The starting design is a 79-residue minibinder with three helices, modelled against an HTH arsR-type domain-containing protein from the Terrabacteria group.

Target sequence: MAAIFKVLGEPARLQVLSLIAAQPAKEACVCQLTEPLGLSQPTVSHHLKVLYEAGLLQKERRGTWIFYRLVPERIEALRNALALPTQTH

Starting design: SEHRERIIAAAIVLNFLGIDDSPEAERRREKIFEYLKRNPRMARRVYRALKDIIEKTGGIAPEQMKRNLKELEEIVKAA

The two are predicted to dock like this:
Amino acid sequence: MAAIFKVLGEPARLQVLSLIAAQPAKEACVCQLTEPLGLSQPTVSHHLKVLYEAGLLQKERRGTWIFYRLVPERIEALRNALALPTQTH
Amino acid sequence: SEHRERIIAAAIVLNFLGIDDSPEAERRREKIFEYLKRNPRMARRVYRALKDIIEKTGGIAPEQMKRNLKELEEIVKAA
Repeated sequence: MAAIFKVLGEPARLQVLSLIAAQPAKEACVCQLTEPLGLSQPTVSHHLKVLYEAGLLQKERRGTWIFYRLVPERIEALRNALALPTQTH
Repeated sequence: SEHRERIIAAAIVLNFLGIDDSPEAERRREKIFEYLKRNPRMARRVYRALKDIIEKTGGIAPEQMKRNLKELEEIVKAA
């Protein structure tokens, strides 16, 4: 529950998720996210850390770079944990 | 309550980001769109939130997210 509020309470983190999801392999390094978001590298790294600690991203070192990738099943679990009033009349 | 509505809006936004294009995700989005047609205030809130995200990323967004925004715009206009 606390991780959900961290993700949903900061618009920049939803923007990071959206931008990563727009990539061909649904993964990105920090450098690929800074310019589109107009944010500093430390700021983007902080958002990525929060998303990683919430379990929504995996990370992998590739040489000197760290790539973050969406974990679709964890995002699905988060969506399922959020009760939606999708009643029909 | 306003707190509950904010949580619901955020959950809908998460479903509309276009992260998952599975058939199950599509069925869930369809149910959400039917709910939003009956709940225009929520539809307007979600529309603004999605629009703000795409504007902040300079228009870089998943194609499904852009399609979701376009369909939501029609719902808001019809209300």

The binder's first helix lies along a largely hydrophobic surface formed by target F5, L8, L78 and L82. The following loop and second helix meet a polar patch at target E76, R79 and N80, and reach target L84 and P85. The third helix and the loop after it rest against target L14, Q15, L19, A21, A22 and P36.

All structures and outcomes here are computed, not measured, with each effect judged by comparing predicted interfaces.

## Variant 1: A11L

What happens when A11L puts a larger side chain in the binder's first helix?

Result: The predicted effect is positive, and this becomes the best design so far. Like alanine, leucine sits against target L82. New contacts appear elsewhere: binder L14 meets target I75, binder I32 meets target L82, and binder Y35 meets target L84. Leucine probably fills hydrophobic space that alanine leaves open, letting the surrounding interface settle more closely.

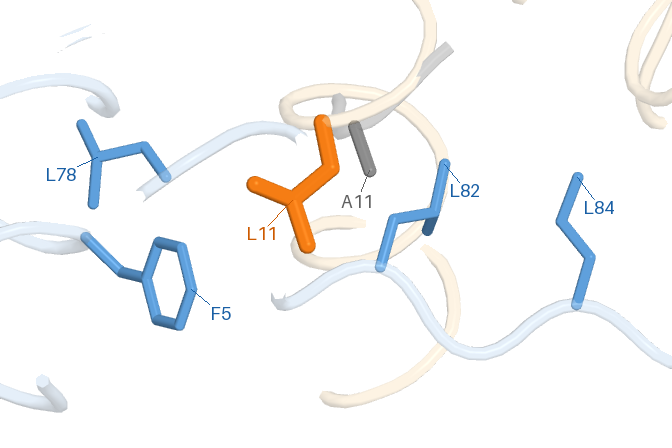
A11L is shown near target F5, L78, L82 and L84, with the old side chain gray, the new one orange and target residues blue. These views use one predicted model apiece and draw its polar contacts as dashes; the text counts only contacts that most of the models share.

## Variant 2: I7V

Does shortening a first-helix side chain with I7V matter?

Result: Predicted affinity is essentially unchanged, so the best design so far keeps isoleucine. Either residue rests against target F5, although binder L14 loses touch with target I75 in the variant. The smaller branched side chain seems sufficient to cover the aromatic ring.

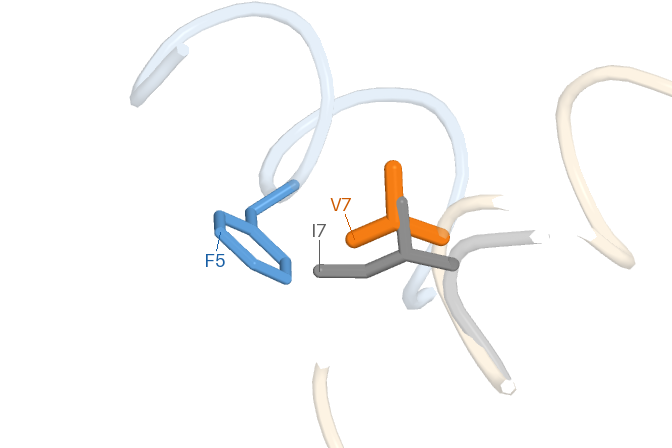
I7V is shown beside target F5.

## Variant 3: L14E

How does the first helix respond to an acidic residue, with L14E?

Result: The change is expected to reduce affinity sharply. Binder L14 lies against target I75, L78 and R79, whereas the glutamate variant cannot be placed reliably on the target. Although an arginine is nearby, the likely cost of burying a charge among hydrophobic side chains appears to outweigh any attraction.

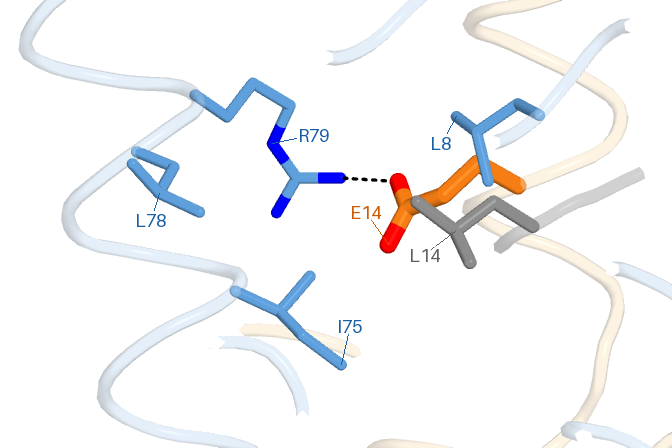
L14E is shown with target L8, I75, L78 and R79.

## Variant 4: L17K

What does L17K do, one turn farther along the same helix?

Result: It is expected to hurt badly. Binder L17 only grazes target L17 and S18, yet with lysine the prediction finds no dependable binding arrangement. Such light contacts do not explain so large an effect. The leucine may support the binder's own fold, or lie where a charge is poorly solvated.

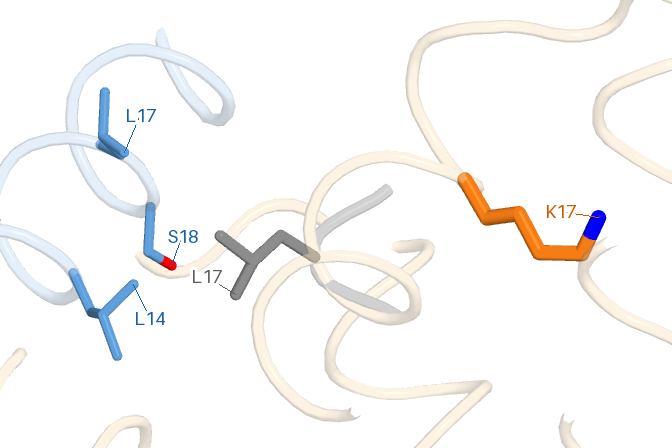
L17K, laid onto the earlier design's pose, is shown near target L14, L17 and S18.

## Variant 5: L14D

How does the shorter acid fare at binder position 14, with L14D?

Result: The predicted effect is strongly negative. Leucine's packing against target I75, L78 and R79 gives way to an uncertain placement of the whole binder. Aspartate brings the same charge as glutamate and is less favorable in a helix, so both properties may contribute.

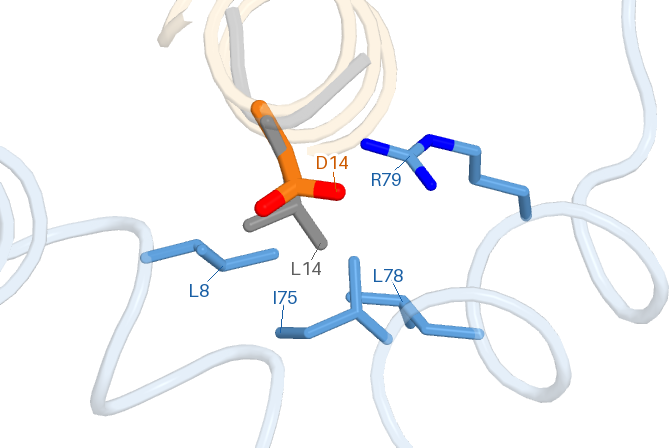
L14D is shown among target L8, I75, L78 and R79.

## Variant 6: L11R

What if L11R replaces the newly added first-helix leucine with arginine?

Result: This is expected to reduce affinity, and leucine stays. Arginine still contacts target L82, as its long hydrocarbon stem allows. Its charged tip is probably a poorer match for these nonpolar surroundings, which suggests that the position needs hydrophobic character as well as size.

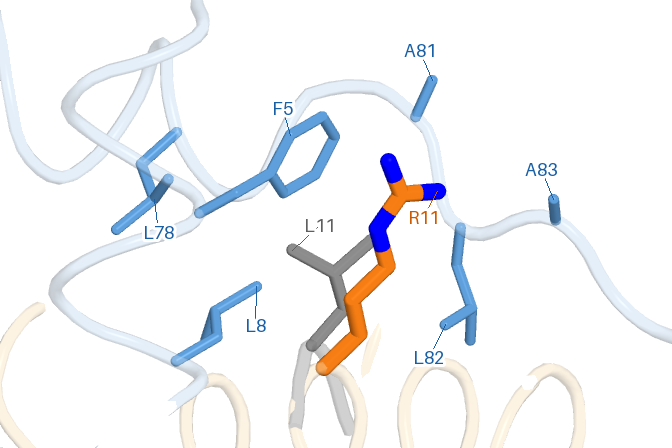
L11R is shown with target F5, L8, L78, A81, L82 and A83.

## Variant 7: I12R

And what does arginine do at the next binder position, with I12R?

Result: A large negative effect is predicted. Binder I12 makes only glancing contact with target L82 and L84, but the arginine variant has no well-defined position on the target. The contacts leave the reason open. A charge beside two target leucines could be unfavorable, or isoleucine could help hold the binder's helices together.

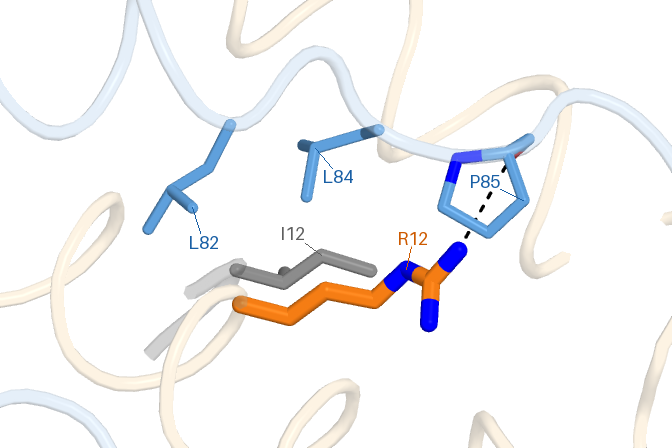
I12R is shown near target L82, L84 and P85.

## Variant 8: T57S and P62F

What follows from pairing T57S in the third helix with P62F in the loop after it?

Result: Together they are expected to reduce affinity greatly. Beforehand, binder T57 touches target L19 and binder P62 sits against target A21 and A22. Afterwards, the model cannot settle on a complex. Serine removes a methyl group, while phenylalanine adds bulk and gives up proline's backbone restraint. Either could be responsible, since neither is tested alone.

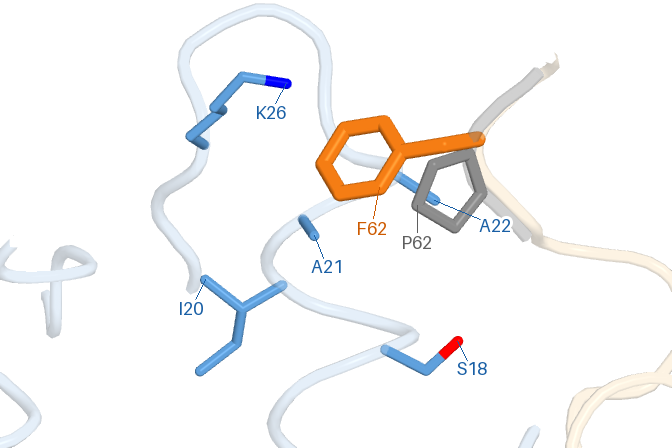
P62F, laid onto the earlier design's pose, is shown with target S18, I20, A21, A22 and K26.

## Variant 9: R28E and K56I

How do R28E in the second helix and K56I in the third perform together?

Result: The pair is expected to hurt, and its placement on the target is uncertain. Binder R28 forms a salt bridge with target E76 and a hydrogen bond with target N80, despite lying against the like-charged target R79. Binder K56 rests on target Q15. Reversing the charge at position 28 plausibly turns attraction to target E76 into repulsion, but that cannot be separated from the effect of K56I.

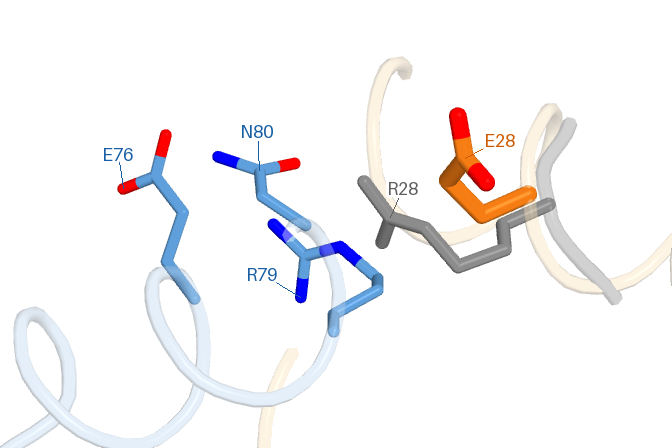
R28E is shown beside target E76, R79 and N80.

## Variant 10: L14W

What happens with a large aromatic residue in the first helix, through L14W?

Result: The predicted effect is heavily negative. Leucine fits against target I75, L78 and R79, while tryptophan leaves no trustworthy model of the complex. Its rigid double ring may be too large. Taken with the two acidic variants, this suggests that the site selects for both nonpolar chemistry and moderate size.

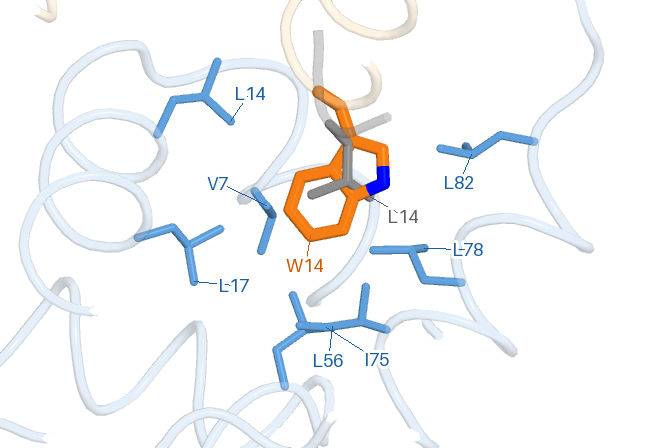
L14W is shown with target V7, L14, L17, L56, I75, L78 and L82.

## Variant 11: I32M

Does exchanging one hydrophobic residue for another in the second helix, I32M, make a difference?

Result: It is expected to reduce affinity. Isoleucine touches both target L82 and L84, and methionine keeps only the latter. Binder L14 also loses contact with target R79, as does binder Y35 with target L84. The branched isoleucine may brace this region better than a flexible, unbranched chain.

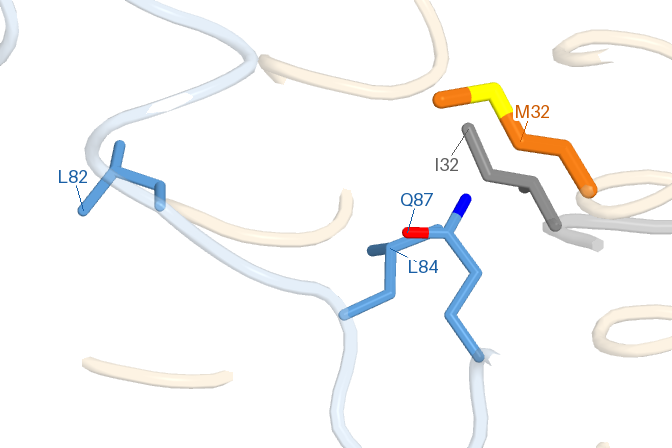
I32M is shown near target L82, L84 and Q87.

## Variant 12: A61E

What is the effect of A61E, in the loop after the third helix?

Result: The predicted effect is negative, so the best design so far still carries only A11L. Alanine brushes target S18 and A22, while glutamate finds no consistent partner. Its binder neighbors I60 and P62 lose contact with target P36 and A21, respectively, and binder L14 parts from target I75. A longer, charged side chain may nudge the loop away from the surface.

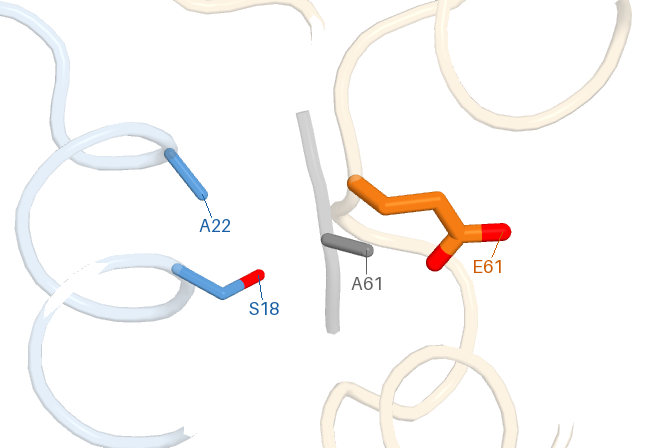
A61E is shown beside target S18 and A22.

## Variant 13: A10I

What comes of enlarging another first-helix alanine, with A10I?

Result: This is expected to enhance affinity greatly, and it joins A11L in the best design so far. With A11L alone, binder A10 has no stable contact with the target, whereas isoleucine reaches target F5 and L8. Binder I12 also gains packing against target L82, though binder L14 loses target I75. The benefit probably comes from covering hydrophobic surface that a lone methyl group hardly reaches.

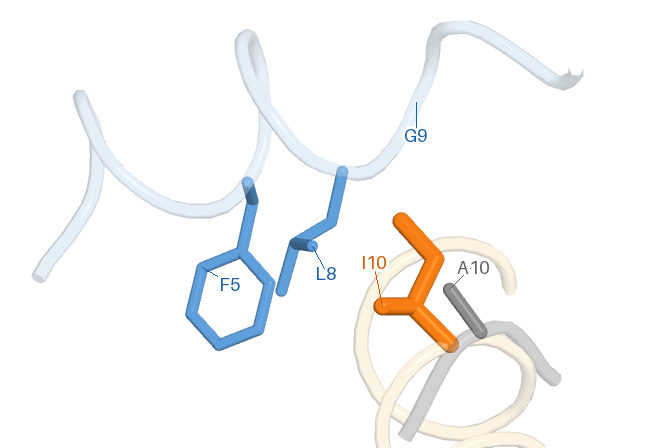
A10I is shown with target F5, L8 and G9.

## Variant 14: I19E

How does the design respond to I19E, in the loop between its first two helices?

Result: The change is expected to hurt severely. Isoleucine lies against target L70, but glutamate holds no lasting contact and the binder shifts. Binder I7 and I10 lose target F5, and binder I10 also loses target L8. In their place, binder E5 meets target F5, and binder I8 meets both. The loop isoleucine thus appears to be a hydrophobic anchor that keeps the first helix in register.

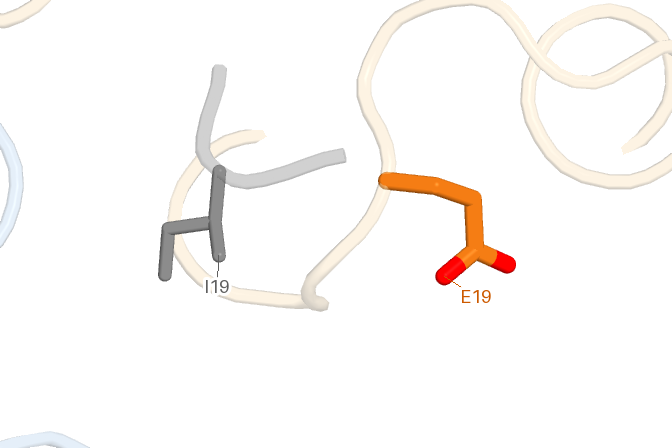
I19E is shown with the old binder laid onto the new pose, with no target residue near enough to draw.

## Variant 15: I7V and I8R

What happens when I7V returns alongside I8R, its neighbor in the first helix?

Result: The pair is expected to help, and both changes are carried forward. Valine maintains the contact with target F5. Arginine keeps isoleucine's packing against target P85 and adds a hydrogen bond to the backbone of target A83, while binder L11 gains target A81. Loops often expose backbone carbonyls that arginine can reach. Since I7V alone is about neutral, I8R is the likelier source of the gain, although that earlier comparison lacks A10I.

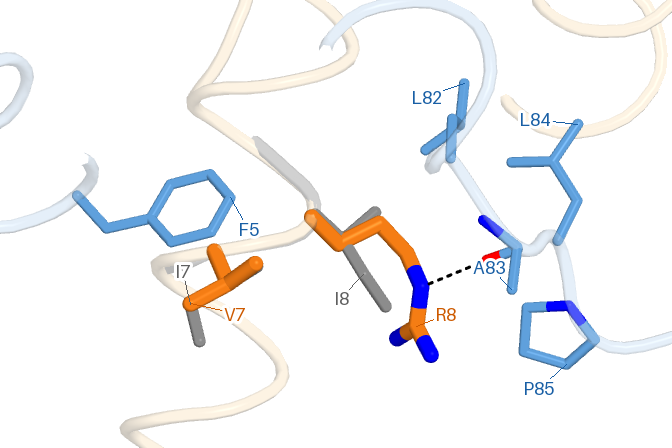
I8R and I7V are shown with target F5, L82, A83, L84 and P85.

## Variant 16: L11A and I60K

What if L11A restores the first-helix alanine while I60K places lysine in the loop after the third helix?

Result: The predicted effect is negative, and neither change is kept. Binder L11 touches target F5, L78, A81 and L82, of which alanine retains only L82. At binder position 60, lysine keeps target P36 but loses target L19. Binder R8 and N15 also lose their hydrogen bonds to the target backbone at A83 and R79. New packing of binder R8 and I12 on target L84, and of binder P62 on target S18, apparently does not compensate. The outcome agrees with the earlier preference for leucine at position 11, but the share due to I60K is unknown.

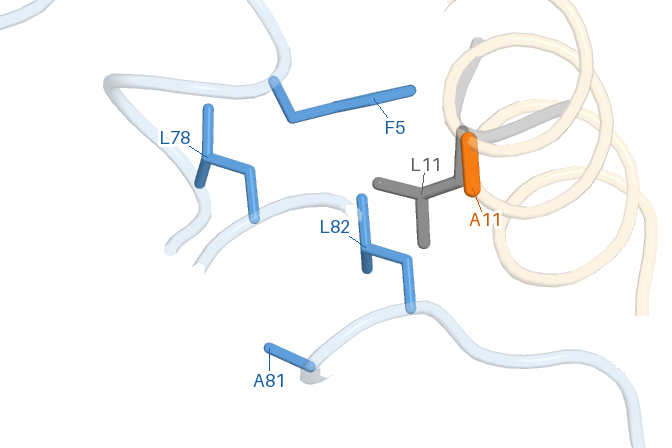
L11A is shown among target F5, L78, A81 and L82.

## The best design overall

Variant 15 ranks highest. It carries I7V, I8R, A10I and A11L, which together are expected to enhance affinity greatly over the start, and its interface is predicted with confidence.

Final design: SEHRERVRAILIVLNFLGIDDSPEAERRREKIFEYLKRNPRMARRVYRALKDIIEKTGGIAPEQMKRNLKELEEIVKAA

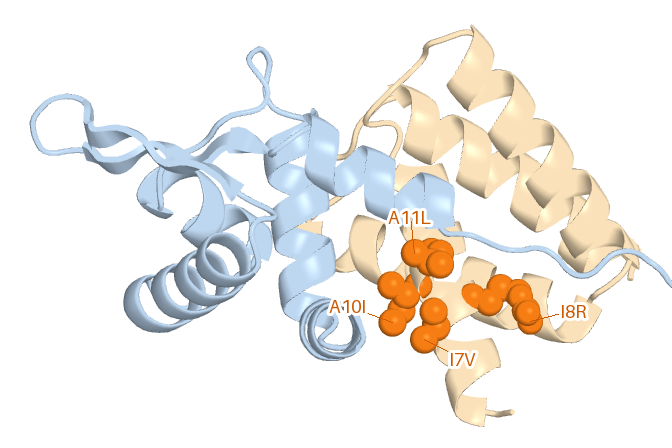
The whole final complex is shown with the target pale blue, the binder pale orange and the side chains changed by I7V, I8R, A10I and A11L as orange spheres.

## What does this target want from a binder?

The predictions favor a first helix that presents medium-sized hydrophobic side chains to target F5, L8, L78 and L82. On the binder, that means isoleucine at 10, leucine at 11 and 14, and either valine or isoleucine at 7. Binder I12 and L17 are worth keeping, as are binder I19 against target L70 and binder I32 against target L82.

Polar residues appear to suit places where they have partners. Binder R8 and N15 bond to the target backbone, binder D20 pairs with target R79, and binder R28 engages target E76 and N80. Support for these comes from modelled contacts or paired changes only, as it does for keeping binder K56, T57, I60 and P62.

The predictions disfavor acids at binder positions 14, 19 and 61, arginine at 11 or 12, and lysine at 17. Shape matters too: alanine seems too small at 10 and 11, tryptophan too large at 14, and methionine a poorer fit than isoleucine at 32.